The target is a cupin domain-containing protein from Micrococcales, or possibly one domain of it: MSETKLKKLSVQRKDELPMAPGQTQNAKRYSGVSKENTAVKDLWFGKVVTGPGEISDAHHHGEAETGGYVFKGHGFIRFGERYEEIVTMEEGDFVYVPPFVPHIEGNLSHTEELIWLTTRNPDNIV

The starting design is a 65-residue minibinder: SLTPEEEKRFKPLKKKLFERFKKGEVSASEAYNEIKANGLDKVAMEALVEFSDYAKKNGIKMKVV

Modelled complex:
């Protein structure tokens, strides 16, 4: 349980991050900076590790604005009225996901992991 | 494109999965994975997109994640 009474800089160590299942069958979502482990007001910032060939269900992020960044691997996102639009992302690419926009994301590689760094405001991680 | 043999397997599988999807018994991504497990990888994405589009157009609840 977080003790956040002191307003201090804090470090969340990579091997101590809270983890939950992510948006795909075997994805792991790590909360780096979140209400669970820091004194943030509204921000969420974390890491999602997506296995080879994995793909999410269609979803959206509610009122949250989301920034994504491919730290490692190759990703794709489908969107549009019929999910007909697709963008691919390689290491170093950023994406902005607006509030309420339905999308499907996945790992473009069938053999390698995909690692996203993502941020949300507000933290509405469920 | 599918061979005739693949098409013979795909159509009934997709139909079964779609009925389960509409009942909430399987998600679109779970259907995608089952199609891949049956050696039909090349059309699994098509099914995912089709089921997801159907759900959006017919008011089936979309997840907020």
């Amino acid at each position: 349980m977080s003790e956040t009474k002191l307003k201090k800089l804090s470090v969340q160590r990579k091997d101590e991050l809270p983890m939950a299942p992510g948006q795909t069958q075997n994805a792991k979502r790590y909360s780096g900076v979140s209400k669970e482990n820091t004194a943030v007001k509204d921000l969420w910032f974390g890491k999602v590790v997506t296995g080879p060939g994995e793909i999410s269900d269609a979803h959206h992020h509610g009122e949250a604005e989301t920034g994504g960044y491919v730290f490692k691997g190759h990703g794709f996102i489908r969107f549009g009225e019929r999910y007909e639009e697709i963008v691919t992302m390689e290491e170093g690419d950023f994406v902005y996901v607006p509030p309420f926009v339905p999308h499907i994301e996945g790992n473009l590689s069938h053999t390698e992991e995909l690692i996203w760094l993502t941020t949300r405001n507000p933290d509405n991680i469920v | 494109s599918l061979t005739p043999e693949e098409e013979k397997r795909f159509k009934p599988l997709k139909k079964k999965l779609f009925e389960r999807f509409k009942k909430g018994e399987v998600s679109a991504s779970e259907a995608y994975n089952e199609i891949k497990a049956n050696g039909l990888d090349k059309v699994a994405m098509e099914a995912l997109v089709e089921f997801s589009d159907y759900a959006k157009k017919n008011g089936i609840k979309m997840k907020v994640v």

The start of the binder's second helix sits against target Asp57. Its third helix crosses target Ile55 and runs past Arg78, Arg82 and Tyr83, and its tail pairs backbone to backbone with target His60. All structures and binding outcomes here come from computation, not from experiment. Swaps are always in the binder, and each mutant is compared with the parent sequence, the best design so far.

Problem: What does Ala28Phe, in the second helix, do?

Solution: The mutant is expected to be a much weaker binder. Ala28 hydrogen-bonds to target Asp57 through its backbone. No reliable pose emerges with phenylalanine, whose ring may crowd this close approach.

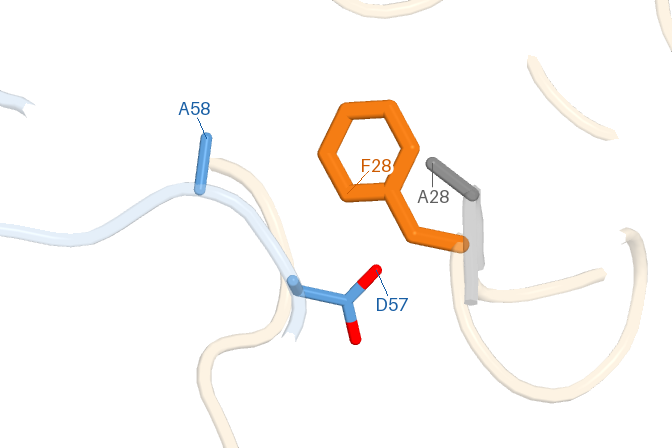
Ala28Phe is laid onto the parent's pose near target Asp57 and Ala58, with the old side chain gray, the new one orange and target residues blue. Only one of the repeated predictions is pictured each time, with dashes for its possible hydrogen bonds; some don't hold up in repeat predictions, and the text doesn't count them.

Problem: How does Ser29Tyr/Ser52Glu/Asp53Glu/Val65Pro fare?

Solution: A far weaker binder is expected, with no trustworthy pose. In the parent, Ser29 hydrogen-bonds to target Asp57, Ser52 and Asp53 rest on target Tyr83 and Arg82, and Val65 pairs with target His60. Tyrosine adds bulk and proline removes a backbone NH, but neither can be singled out here.

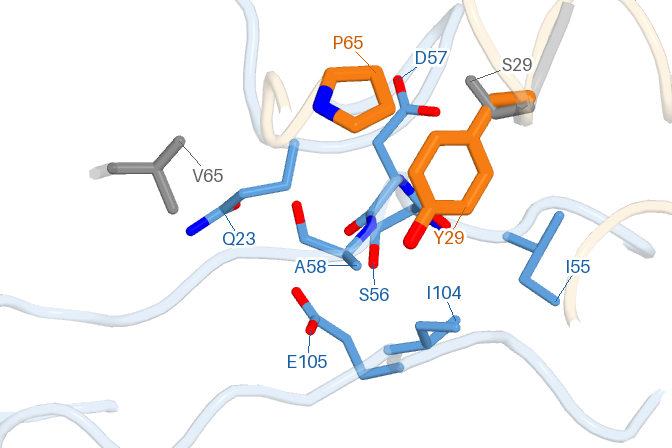
Val65Pro and Ser29Tyr are overlaid on the parent's pose near target Gln23, Ile55, Asp57 and Ala58.

Problem: What follows from Ser27Asn, just before the second helix?

Solution: This is expected to be a weaker binder. Ser27 hydrogen-bonds to target Asp57, and the mutant cannot be placed with confidence. Asparagine can also donate a hydrogen bond, but perhaps not at serine's short reach.

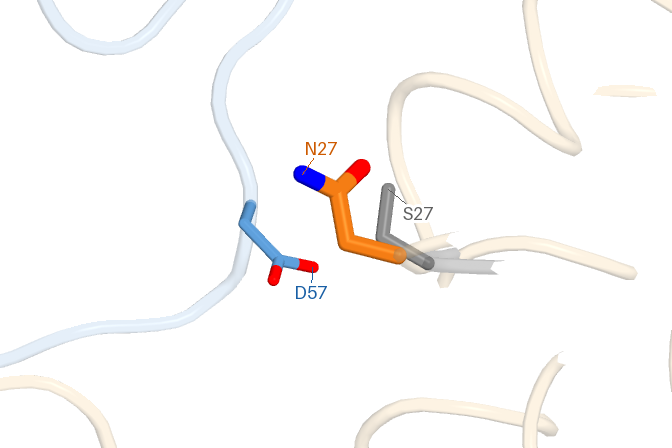
Ser27Asn is shown beside target Asp57.

Problem: How does Lys36Ala/Met45Glu/Asp53Glu/Lys63Pro compare?

Solution: It is expected to be a stronger binder and becomes the parent sequence. Glu45 still lies on target Ile55 and trades methionine's packing against target Phe76 and Arg78 for a salt bridge to that arginine. Glu53 adds a salt bridge to target Arg82, and binder Lys57 no longer sits close to that like charge. Ala36 loses lysine's hydrogen bond to the target Gly53 backbone, while binder Tyr32 gains one. Pro63 keeps the pairing with target His60. Better charge matching is a plausible cause, though the swaps share the credit.

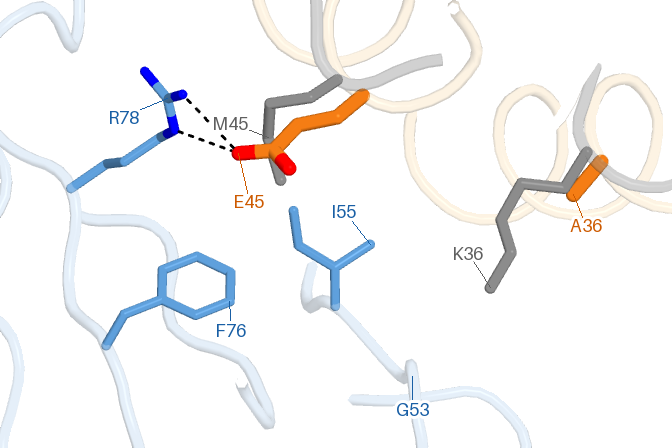
Met45Glu and Lys36Ala appear with target Gly53, Ile55, Phe76 and Arg78.

Problem: What happens with Glu53Arg, in the third helix?

Solution: Expect a much weaker binder, without a dependable pose. Glu53 forms a salt bridge with target Arg82, so reversing its charge probably turns attraction into repulsion.

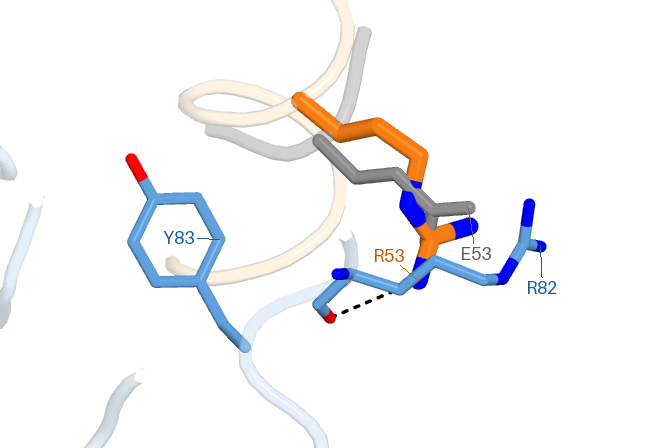
Glu53Arg is shown with target Arg82 and Tyr83.

Problem: What is the effect of Ser27Tyr?

Solution: The mutant is expected to bind far more weakly, and its placement is uncertain. Tyrosine carries its hydroxyl much farther out than the serine that bonds to target Asp57. Together with the asparagine result, this suggests that the position needs a small donor.

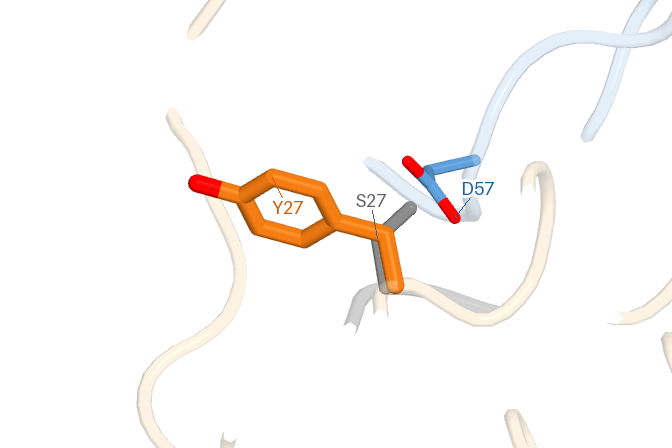
Ser27Tyr is shown next to target Asp57.

Problem: Where does Ser29Ile/Glu45Tyr/Lys56Tyr/Val64Ile lead?

Solution: It leads to what is expected to be a much weaker binder, with no credible pose. The swaps remove the serine hydroxyl at target Asp57, the acid at target Arg78 and the amine that bonds to the backbone of target Gly80 and Glu81. They also enlarge the valine beside target His60. Any of these could contribute.

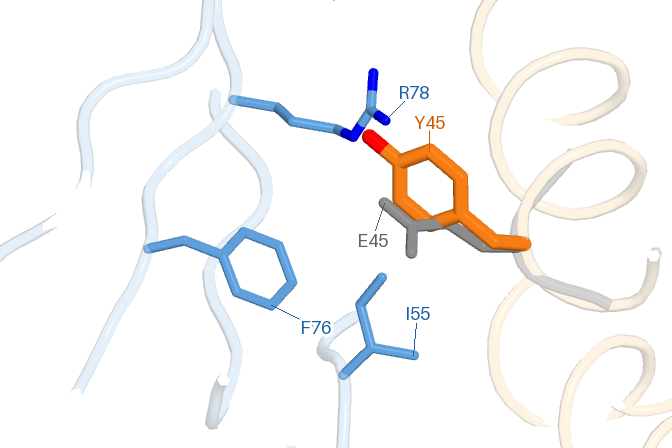
Glu45Tyr is laid onto the parent's pose by target Ile55, Phe76 and Arg78.

Problem: What does Lys61Pro, in the tail, do?

Solution: A stronger binder is expected, and the swap is carried forward. Neither residue has a steady contact with the target, and the only gain is packing of binder Glu45 on target Phe76. Proline may stiffen the tail into a useful shape, but the contacts do not settle this.

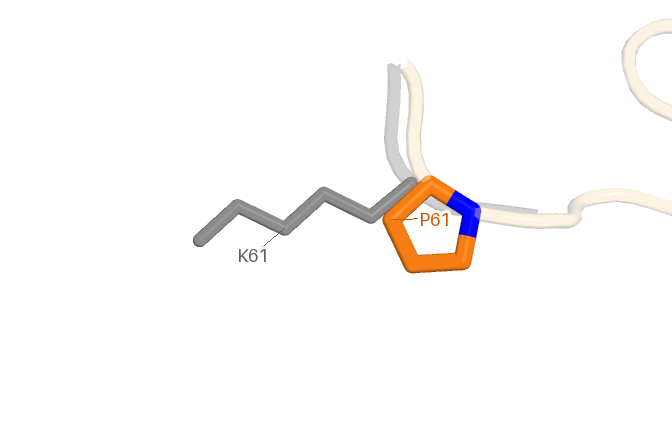
Lys61Pro is shown, with no target residue near enough to draw.

Problem: How does Arg20Lys/Ser29Leu/Ala31Val/Ser52Lys fare?

Solution: This mutant is expected to be a far weaker binder and finds no convincing pose. Arg20 and Ala31 have no lasting target contacts in the parent. Leu29 lacks the hydroxyl that serves target Asp57, and Lys52 puts a long, positive side chain where serine rests on target Tyr83. These are the likelier causes, though neither is isolated.

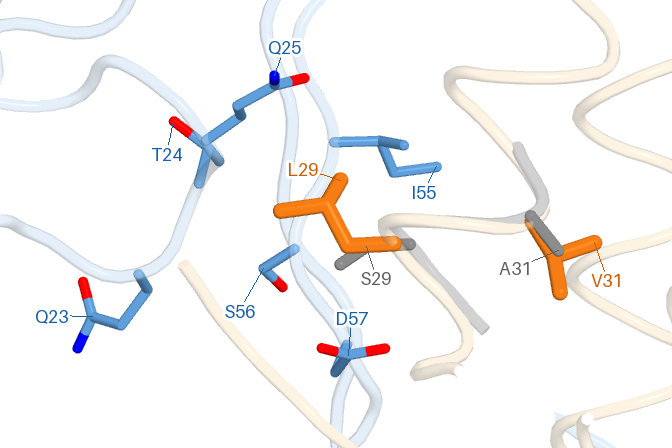
Ser29Leu and Ala31Val are overlaid on the parent's pose near target Gln25, Ile55, Ser56 and Asp57.

Problem: What comes of Ser1Arg/Glu45Asp/Ser52Lys/Val64Gln?

Solution: The prediction is a much weaker binder, with no reliable pose. Ser1 makes no steady target contact. Asp45 keeps the charge but may be too short for target Arg78, Lys52 again replaces the serine on target Tyr83, and Gln64 makes the contact with target His60 more polar. Their effects cannot be separated.

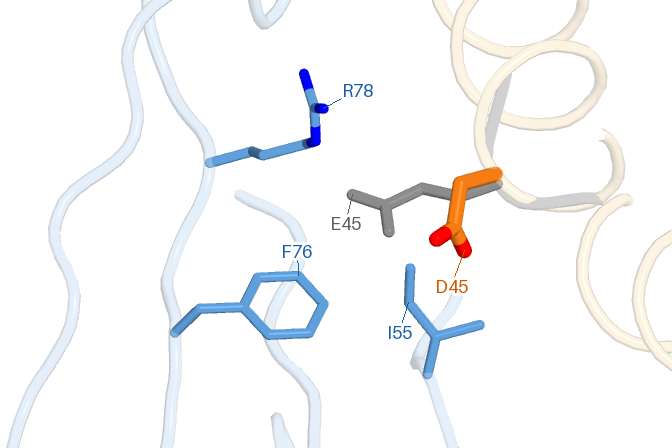
Glu45Asp is laid onto the parent's pose beside target Ile55, Phe76 and Arg78.

Problem: What changes with Lys56Arg, in the third helix?

Solution: The mutant is expected to be a stronger binder and takes over as the parent sequence. Like lysine, arginine hydrogen-bonds to the backbone of target Gly80 and Glu81 and packs against target Glu81, Tyr83 and Pro102. The contacts are unchanged and so do not explain the gain, although the broad, flat guanidinium group may fit them better.

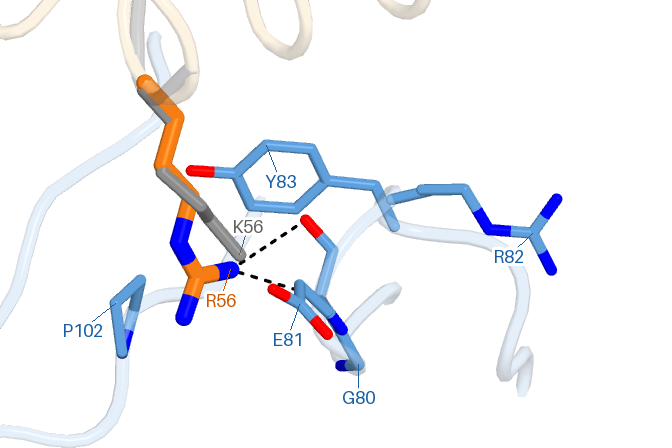
Lys56Arg is shown among target Gly80, Glu81, Arg82, Tyr83 and Pro102.

Problem: How does Ala36Lys/Ile60Met compare?

Solution: A stronger binder is expected, so both swaps stay. Lys36 restores the hydrogen bond to the target Gly53 backbone that alanine cannot make. Binder position 60 has no steady target contact before or after. The restored bond is the visible explanation, but an indirect effect of methionine remains possible.

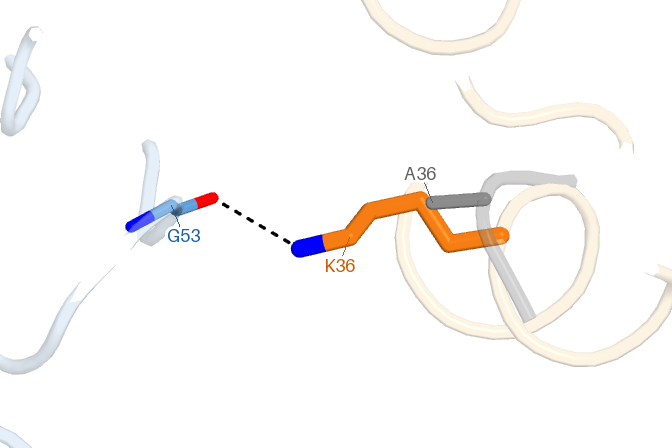
Ala36Lys is shown with target Gly53.

Problem: What does Ser29Tyr do on its own?

Solution: It is expected to make a much weaker binder. Tyrosine hydrogen-bonds to target Asn26 and the Ile55 backbone and packs against target Asn26, Ser56 and Asp57. However, binder positions 27, 28 and 29 all lose their hydrogen bonds to target Asp57, and binder Tyr32 loses its bond to target Gly53. The ring seems to pry open an arrangement worth more than its new contacts.

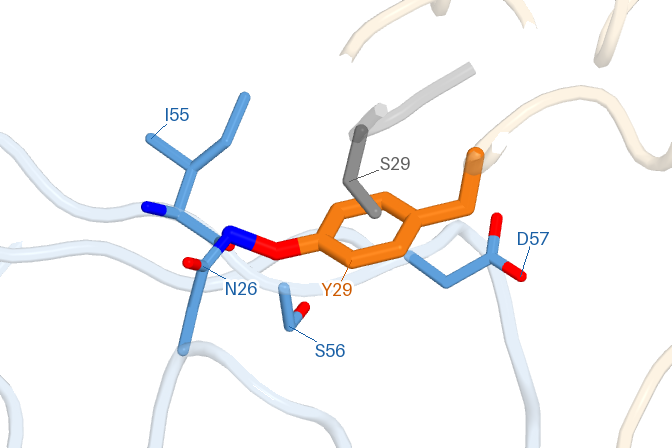
Ser29Tyr appears with target Asn26, Ile55, Ser56 and Asp57.

Problem: What follows from Glu45Pro/Val49Glu, both in the third helix?

Solution: Binding is expected to be far weaker, and no pose can be trusted. Pro45 removes the acid paired with target Arg78 and may distort the helix. Glu49 offers another acid in place of the valine lying against that arginine, but the combination does not make up the loss.

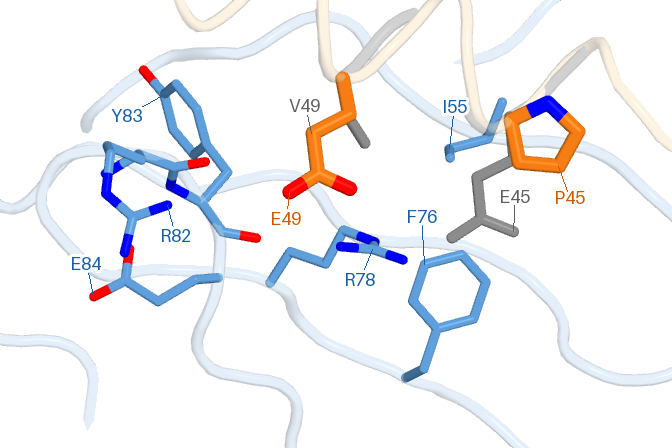
Val49Glu and Glu45Pro are overlaid on the parent's pose near target Ile55, Phe76, Arg78 and Arg82.

Problem: What is the effect of Glu45Gln?

Solution: This is expected to be a much weaker binder. Glutamine still packs on target Ile55 and also touches target Phe76, but the salt bridge to target Arg78 becomes a neutral hydrogen bond. Since the two side chains are nearly the same shape, the charge is probably what matters.

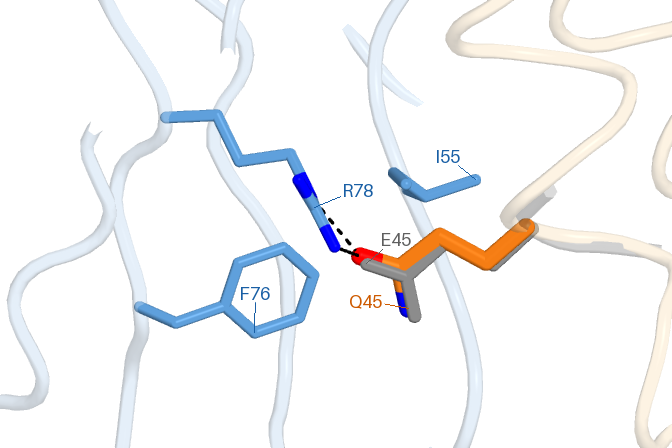
Glu45Gln is shown with target Ile55, Phe76 and Arg78.

Problem: How does Ser29Arg/Leu48Val/Arg56Gln/Val65Leu fare?

Solution: A far weaker binder is expected. Arg29 reaches target Gln23, Thr24 and Gln25 and keeps the backbone bond to target Asp57, but loses serine's side-chain bond there. Gln56 bonds to target Tyr83 instead of the Gly80 and Glu81 backbone. Val48 retains the packing on target Ile55 and Ile104, while Leu65 adds backbone bonds to target Gln23 and Arg29. The lost hydrogen bonds may outweigh these gains, but no swap is tested alone.

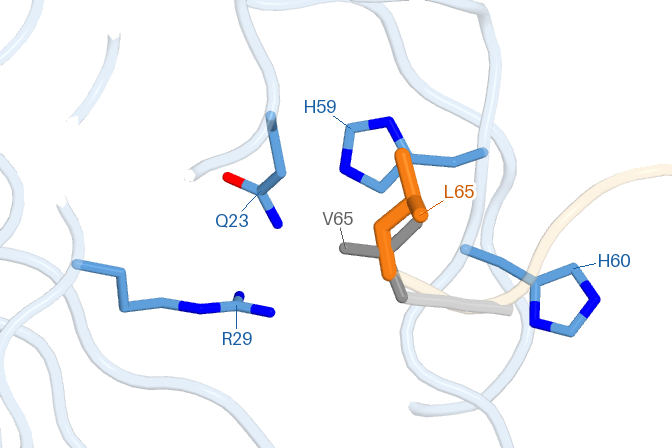
Val65Leu appears with target Gln23, Arg29, His59 and His60.

The best design overall carries Met45Glu/Asp53Glu/Lys56Arg/Ile60Met/Lys61Pro/Lys63Pro. It has a confidently modelled interface and is expected to be a much stronger binder than the starting design: SLTPEEEKRFKPLKKKLFERFKKGEVSASEAYNEIKANGLDKVAEEALVEFSEYARKNGMPMPVV

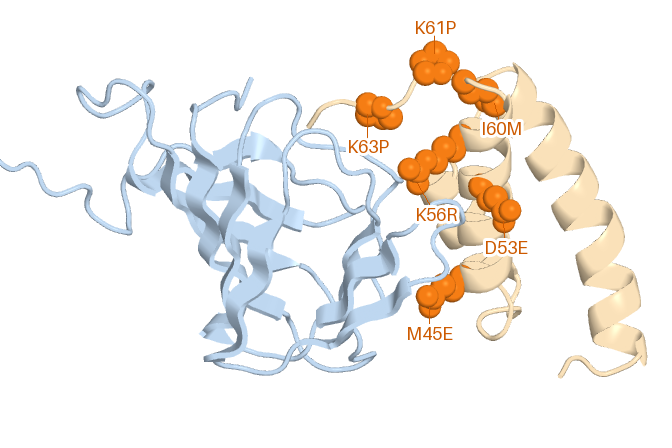
The final complex shows the target in pale blue, the binder in pale orange and side chains that differ from the start as orange spheres.

At target Asp57, the predictions favor small binder residues: Ser27, Ala28 and Ser29, which supply hydrogen bonds from hydroxyls and backbone. Every mutant with a larger side chain here is expected to bind more weakly, even when it gains other contacts.

Along the third helix, they favor Glu45 facing target Arg78 and Glu53 beside target Arg82, although the latter pair shows only packing in the final model. Avoid neutralizing the first glutamate or making the second positive. Arg56 suits the backbone of target Gly80 and Glu81, and Lys36 appears to suit that of target Gly53. Binder Tyr32 and Leu48 cover target Ile55, and Ser52 is best left small against target Tyr83, though its replacements are tested only in combinations.

In the tail, the predictions favor proline at binder position 61 and accept it at 63, with Met62, Val64 and Val65 giving nonpolar packing around target His59 and His60 and the backbone pairing with that His60 kept intact.